A nanobody against ribosomal protein uS19

The target was small ribosomal subunit protein uS19 from the endosymbiont GvMRE of Glomus versiforme.

Target sequence: MTRSSWKLLNVDPELEKKCEEANRAGKVVILETRKRGSVISDKMVGHKFRIHNGKTFFTLEITNEHIGFHFGEFAPTRKVGKHGKAGTH

Starting nanobody, numbered sequentially along the chain: QVKLQESGGGLVQPGESLTLSCAVSVRLSSLTIVGWYRQAPGKQREMVASILKYGGKVYLDSVKGRFTVSRDNTKNTVKLQMNSLKPEDTAIYYCNARLKEGDRDYDYWGQGTQVTVSS

Modelled complex:
């Protein structure tokens, strides 16, 4: 049983389908998502995502470097900002 | 272990520019994500911009187009160029570094630098 296959299954199939259609059409798309736990796949490279953290949007242009990260790593919640001082994690 | 020190804050007029700099005590290439957060009085800390090892960037929508995050691996510094500053950008700005090690995430923070845009 492979654990790498499990991680790849956490990709949002609707986002990936839209990116694949855009790739076949030679177009760049701008997509929105609130699924902070889903994984960035190679099909998404070259497209822009607006990621909602519950309060506001963050804009990410996907590069090869982003593959394998979760979207939420680029749209931290306001609870992450509750740390009040440097060096306290 | 990882130490971050910000500089470049100050008092400016609306429409002016500032460049913040963050000196990092380890090689930037050993860090997963580096970037900038800010905290205005009475508000929660929020991410402003971050940058990955090879240059992938993310911006808070309200600053996109005005702010630019960058990194210099040879000088071991992270910078935030802030143009067209507005009073709502007034805050303490914090440098942040994230290190992913196995299944653990570590966050490191600087002491902060004050940016004040007069109203």
């Amino acid at each position: 049983m492979t654990r790498s296959s499990w991680k790849l299954l956490n990709v949002d199939p609707e986002l990936e389908k839209k990116c694949e259609e855009a790739n076949r059409a030679g177009k760049v798309v701008i997509l929105e998502t609130r699924k902070r736990g889903s994984v960035i796949s190679d099909k998404m490279v070259g497209h822009k995502f607006r990621i909602h953290n519950g309060k506001t949007f963050f804009t990410l242009e996907i590069t090869n470097e982003h593959i394998g990260f979760h979207f939420g790593e680029f749209a931290p919640t306001r609870k992450v900002g509750k740390h009040g001082k440097a060096g306290t994690h | 272990q990882v130490k971050l020190q910000e500089s470049g804050g100050g008092l400016v007029q609306p429409g002016e520019s500032l460049t913040l700099s963050c000196a990092v005590s380890v090689r930037l290439s050993s860090l997963t994500i580096v970037g900038w957060y800010r905290q205005a009085p009475g508000k929660q800390r929020e991410m402003v911009a971050s940058i990955l090892k090879y240059g992938g960037k993310v911006y808070l929508d309200s600053v996109k187009g005005r702010f630019t995050v960058s990194r210099d691996n040879t000088k071991n510094t992270v910078k935030l160029q802030m143009n067209s500053l507005k009073p709502e950008d007034t805050a303490i700005y914090y440098c942040n570094a994230r290190l992913k090690e196995g299944d653990r995430d570590y966050d490191y923070w600087g002491q902060g630098t004050q940016v004040t845009v007069s109203s």

All structures and binding effects described here came from computation, and none was measured.

The first mutant, Y54L+G55V+D107E, was predicted to be harmful. In the starting nanobody, the CDR2 residues Y54 and G55 both made backbone hydrogen bonds to the target's E65, and Y54 also rested against it. D107 in CDR3 had no stable partner. The mutant could not be placed on the target with confidence. A branched valine may have distorted a turn that relied on glycine, but the three mutations could not be separated. The starting design remained the incumbent, the best design so far.

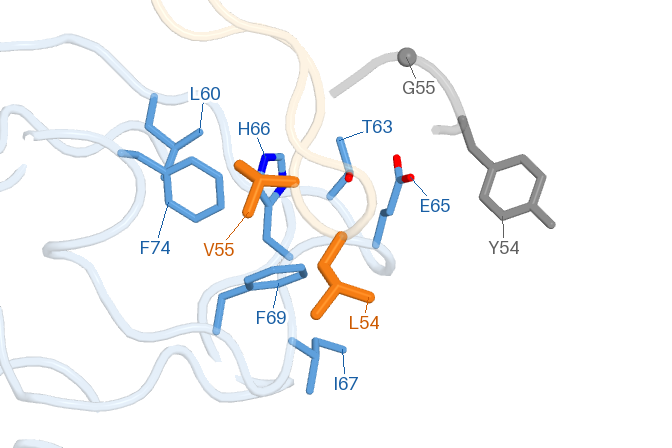
Y54L and G55V overlaid on the earlier pose near target residues E65, H66 and F69, with old side chains in gray, new ones in orange and the target in blue. These views use one predicted model apiece and draw its polar contacts as dashes; the description keeps to bonds found in a majority of the models.

L52K was predicted to be harmful on its own. The leucine, in CDR2, had nestled against the target's E65, H66, F69 and F74, and with lysine there was no reliable pose. Although a glutamate lay nearby, this largely aromatic patch probably suited a nonpolar side chain better than a charge that would have to shed its water.

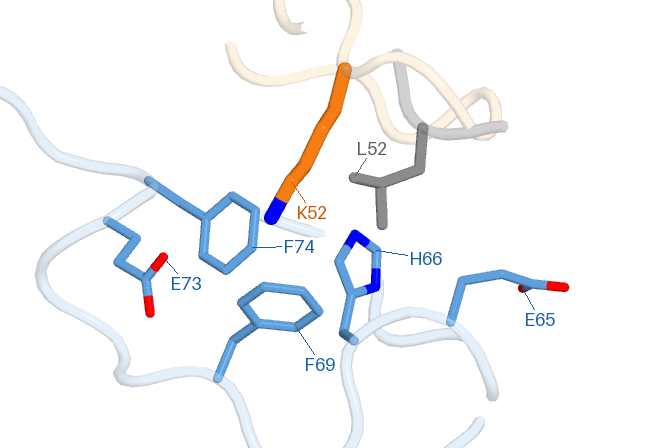
L52K beside target residues E65, H66, F69, E73 and F74.

For I33F+G56Q+Y106S, the predicted effect was harmful. The binder's G56 had made a backbone hydrogen bond to the target's E65, I33 in CDR1 had only grazed the target's E73 and F74, and Y106 in CDR3 had made no lasting contact. The mutant's binding mode was uncertain. Added bulk at 33 or 56 could have crowded the interface, though no single mutation could be blamed.

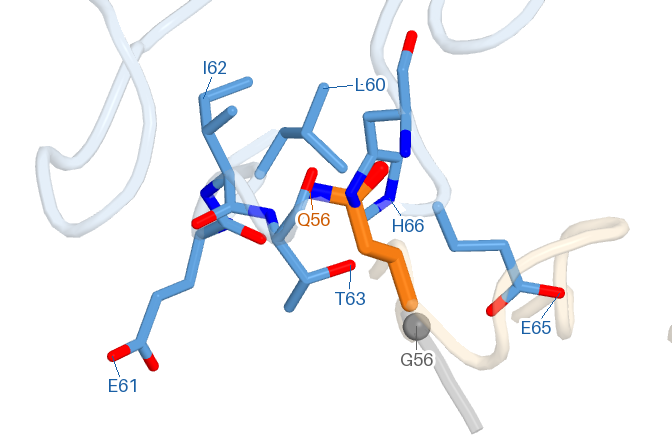
G56Q superimposed on the earlier pose, with target residues L60, T63, E65 and H66.

The combination Y54K+G56N+Y106S was predicted to be harmful and gave no dependable pose. It altered two of the CDR2 residues whose backbones had held the target's E65. Like the preceding mutant, it replaced the binder's G56, which suggested a need for glycine there. Both also carried Y106S, however, so that mutation remained an equally possible cause.

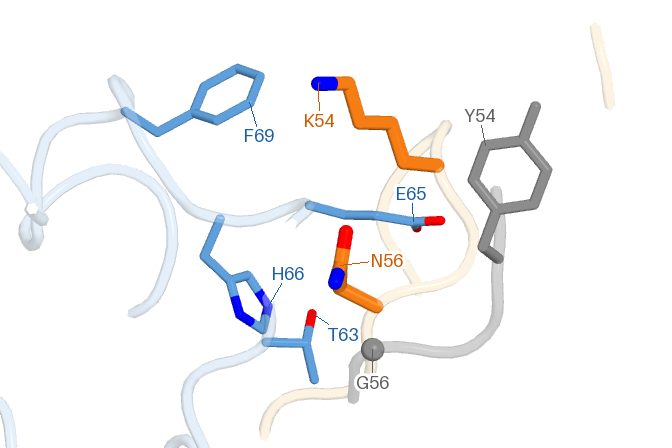
G56N and Y54K near target residues T63, E65, H66 and F69.

Y59L was predicted to be harmless, with no real gain, and was not kept. This CDR2 position paired with the target's T59 through a hydrogen bond between the two backbones. Leucine preserved it, as would be expected of a contact that does not involve the side chain.

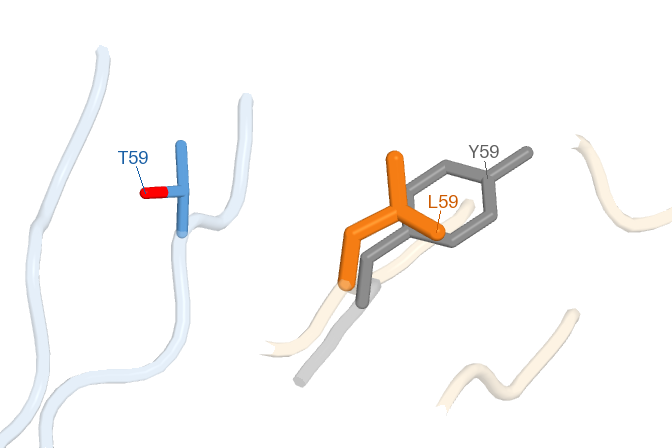
Y59L next to the target's T59.

With Y54L+Y59F+D107H, the change was predicted to be helpful. The binder's L54 kept both the backbone hydrogen bond and the packing against the target's E65, while F59 kept the backbone pairing with the target's T59. In CDR3, H107 lightly touched the target's H83, and R98 gained a salt bridge to the target's E73. Removing the aspartate may have freed R98 for that pairing, but the contributions were not isolated. All three mutations passed into the new incumbent.

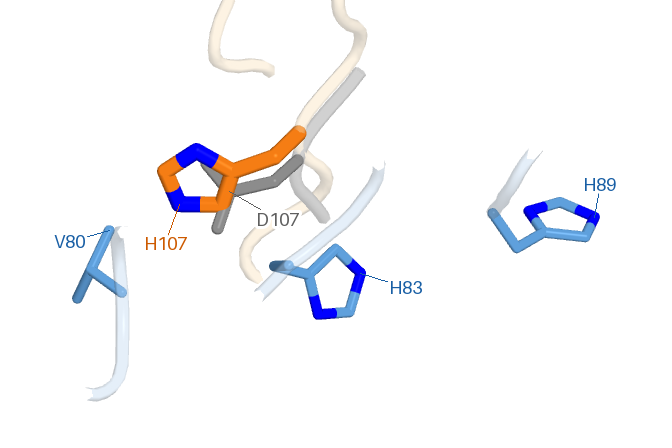
D107H with target residues V80, H83 and H89.

G55L was predicted to be severely harmful. The incumbent's G55 made only slight contact with the target's E65, yet leucine in its place left no credible pose. Glycine can adopt backbone angles that other residues resist, and it needs no room for a side chain, so its value here probably lay in shaping the CDR2 turn. The same reasoning fitted the earlier mutant containing G55V.

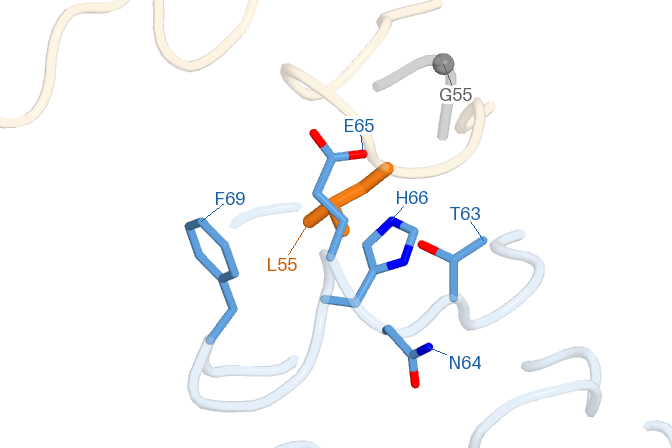
G55L overlaid on the earlier pose beside target residues T63, N64, E65, H66 and F69.

The reversion F59Y was predicted to be harmless and left the incumbent in place. Either aromatic residue made the same backbone hydrogen bond to the target's T59. The hydroxyl evidently mattered little, which made Y59F an unlikely source of the earlier improvement.

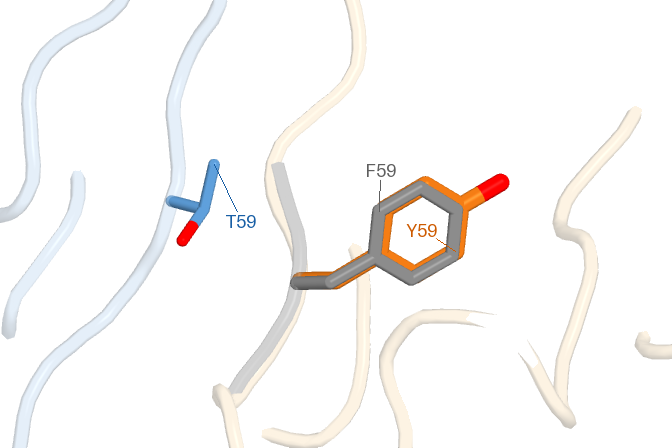
F59Y alongside the target's T59.

V58A+F59Y was predicted to be helpful. The binder's V58, in CDR2, had lain against the target's L60 and F74, whereas alanine kept only F74. The backbone pairing at 59 was unchanged. Because F59Y alone had been neutral, V58A was the likely source of the gain. The lost contact did not explain it, although a smaller side chain may have let the neighboring backbone settle more comfortably. This mutant became the incumbent.

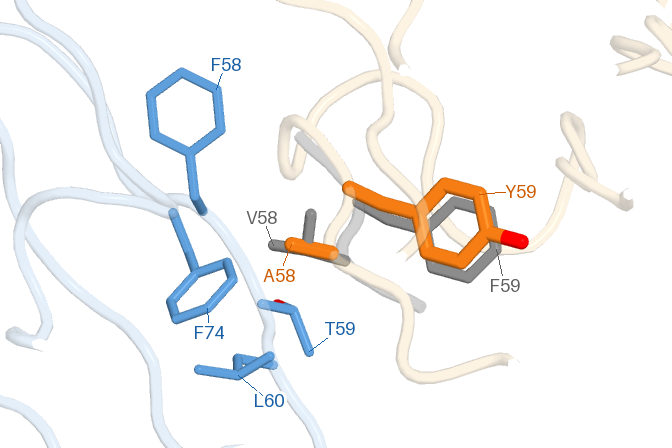
V58A and F59Y with target residues F58, T59, L60 and F74.

The pair Y59W+D105N was predicted to be harmless, but no better. Tryptophan retained the backbone bond and added packing on the target's T59 and E61. In CDR3, D105 had skimmed the target's K82, H83 and G84, while asparagine brushed E73 instead, and the binder's H107 came to rest on the target's V80. The extra contacts brought no net advantage, and neither mutation was retained.

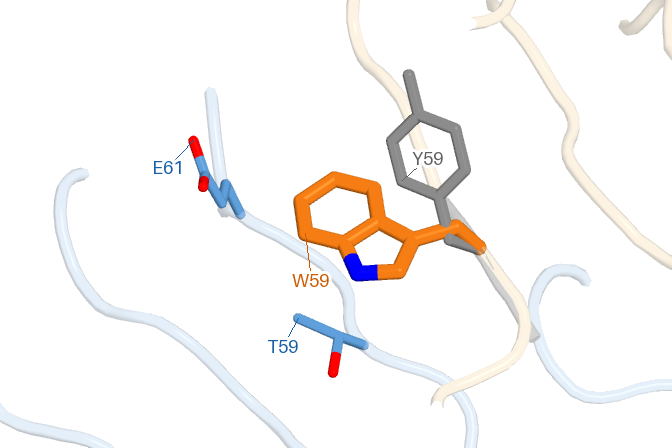
Y59W near target residues T59 and E61.

By itself, D105T was predicted to be helpful, and it joined the incumbent. The threonine gave up the aspartate's faint contacts with the target's K82, H83 and G84 and found no regular partner. The salt bridge from the binder's R98 to the target's E73 also disappeared. These contacts did not account for the gain. An effect on the shape of CDR3 was possible, since loss of the charge had brought no benefit in the mutant containing D105N.

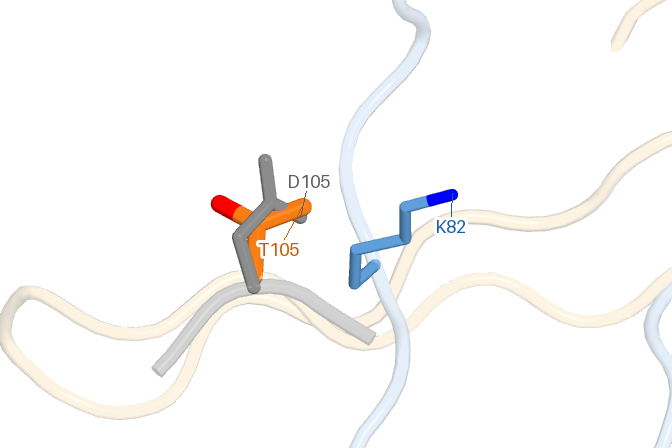
D105T and the target's K82.

Y59K was predicted to be harmless and was not adopted. The backbone bond to the target's T59 survived again. The binder's framework residue K64 gained a hydrogen bond to that threonine but approached the like charge of the target's R50, and the binder's Q44 lost a hydrogen bond to the target's R78. These shifts left the overall prediction about the same.

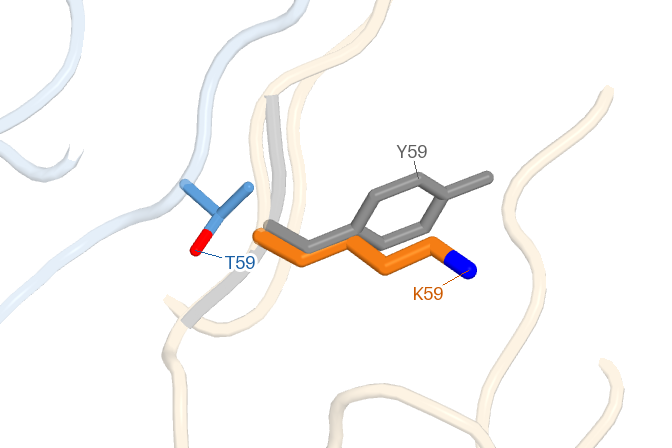
Y59K beside the target's T59.

For I33V+K100R, the prediction was a strongly harmful effect. In the incumbent, I33 leaned on the target's F69, and K100 in CDR3 lay against both F69 and E73 while forming a salt bridge with the latter. The shorter valine lost its contact, and arginine kept the salt bridge without the packing. Withdrawing both side chains from F69 plausibly caused the damage, though their shares were unknown.

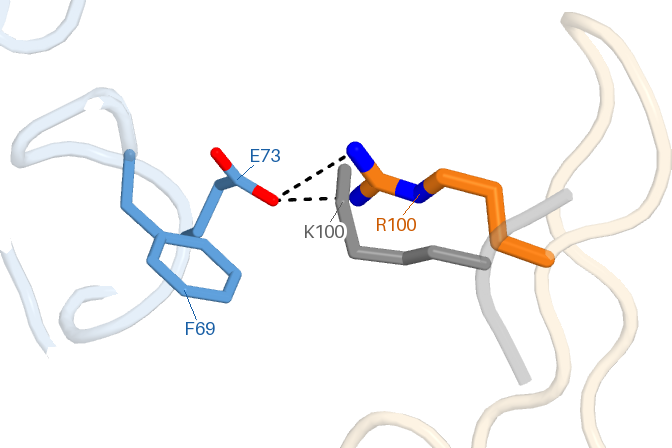
K100R with target residues F69 and E73.

K100R+H107D was predicted to be harmful. Arginine again preserved the salt bridge to the target's E73 while losing the packing on F69 and E73. The binder's H107 had sat against the target's G81, whereas aspartate only brushed G81, G84, K85 and A86. The binder's R98 also lost a hydrogen bond to the backbone of E73. The setback was smaller than with I33V+K100R, consistent with I33 having a role of its own, but neither mutation here was tested alone.

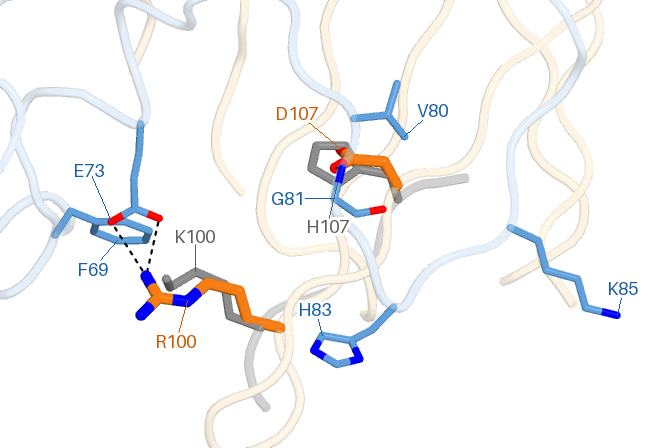
H107D and K100R near target residues F69, E73, V80, G81, H83 and K85.

The mutant L54K+H107E was predicted to be harmful. The binder's K54 kept the backbone bond and packing at the target's E65 without gaining a salt bridge. E107 lost the packing on the target's G81 and made only glancing contact with K85, and the binder's K100 no longer packed against the target's E73. The visible losses pointed toward position 107, where an acid seemed a poor substitute for histidine despite the nearby lysine. A cost from L54K could not be excluded.

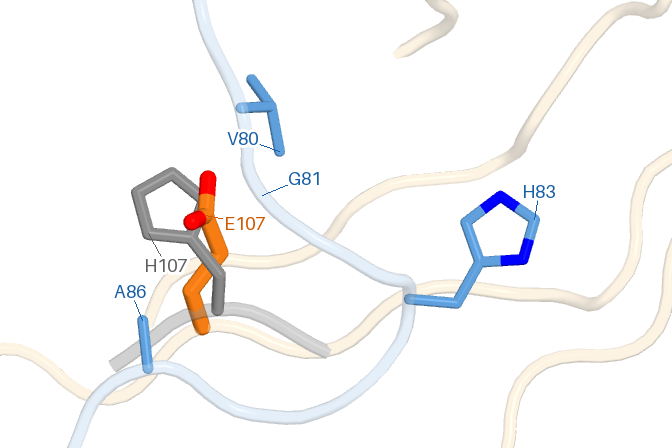
H107E among target residues V80, G81, H83 and A86.

D103E was predicted to be harmless, and the incumbent stood. Neither acid at this CDR3 position engaged the target consistently, so the added length apparently had little to affect.

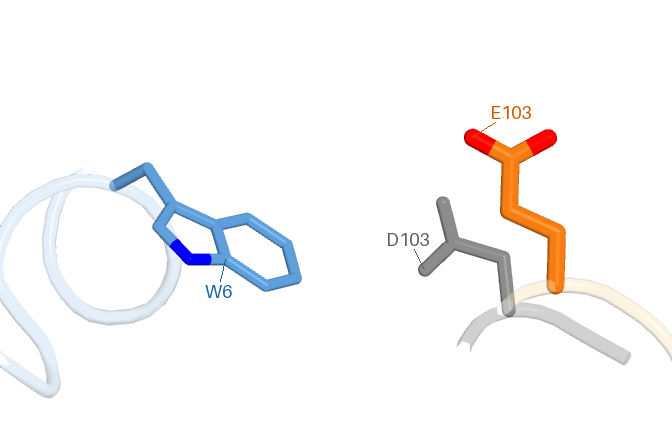
D103E and the target's W6.

The best design overall carried Y54L+V58A+D105T+D107H, with position 59 back at tyrosine. It was predicted to bind far better than the starting nanobody, and its modelled interface was of moderate confidence.

Final sequence: QVKLQESGGGLVQPGESLTLSCAVSVRLSSLTIVGWYRQAPGKQREMVASILKLGGKAYLDSVKGRFTVSRDNTKNTVKLQMNSLKPEDTAIYYCNARLKEGDRTYHYWGQGTQVTVSS

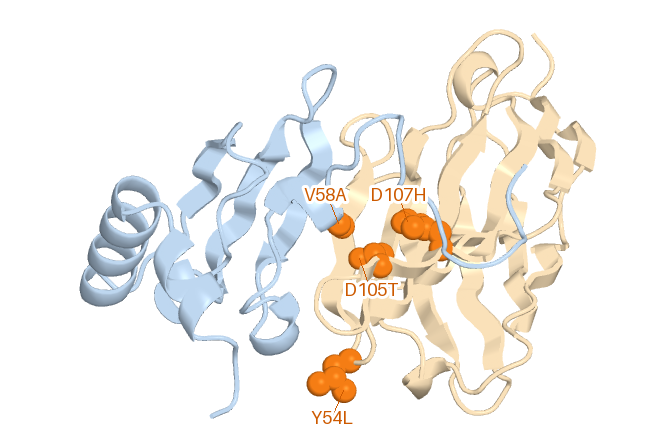
The final complex, with the target in pale blue, the binder in pale orange and the side chains that differ from the start as orange spheres.

The predictions favored a binder that held the target's E65 with the backbone of CDR2 residues 53 to 56 and covered the aromatic patch at F69 and F74. That meant a nonpolar leucine at binder position 52, glycine at 55 and probably at 56, and a small alanine at 58. Leucine served at 54, while 59 contributed through its backbone and accepted aromatic, aliphatic and basic side chains. I33 and K100 appeared best preserved, both packing on the target's F69 and the lysine also pairing with E73. Elsewhere in CDR3, threonine was favored at 105, and histidine at 107 against the target's G81.

Framework contacts, never mutated, completed the modelled interface. The binder's Y37, M47, L60 and W109 offered nonpolar surfaces to the target's F58, P76 and V80, while its D61 paired with the target's R50 and its Q44 with R78. The predictions argued against lysine at 52 and bulk at 55. More tentatively, because the mutations came in combinations, they also disfavored lysine at 54, an acid at 107, and changes at 33 and 100 that gave up the packing on the target's F69.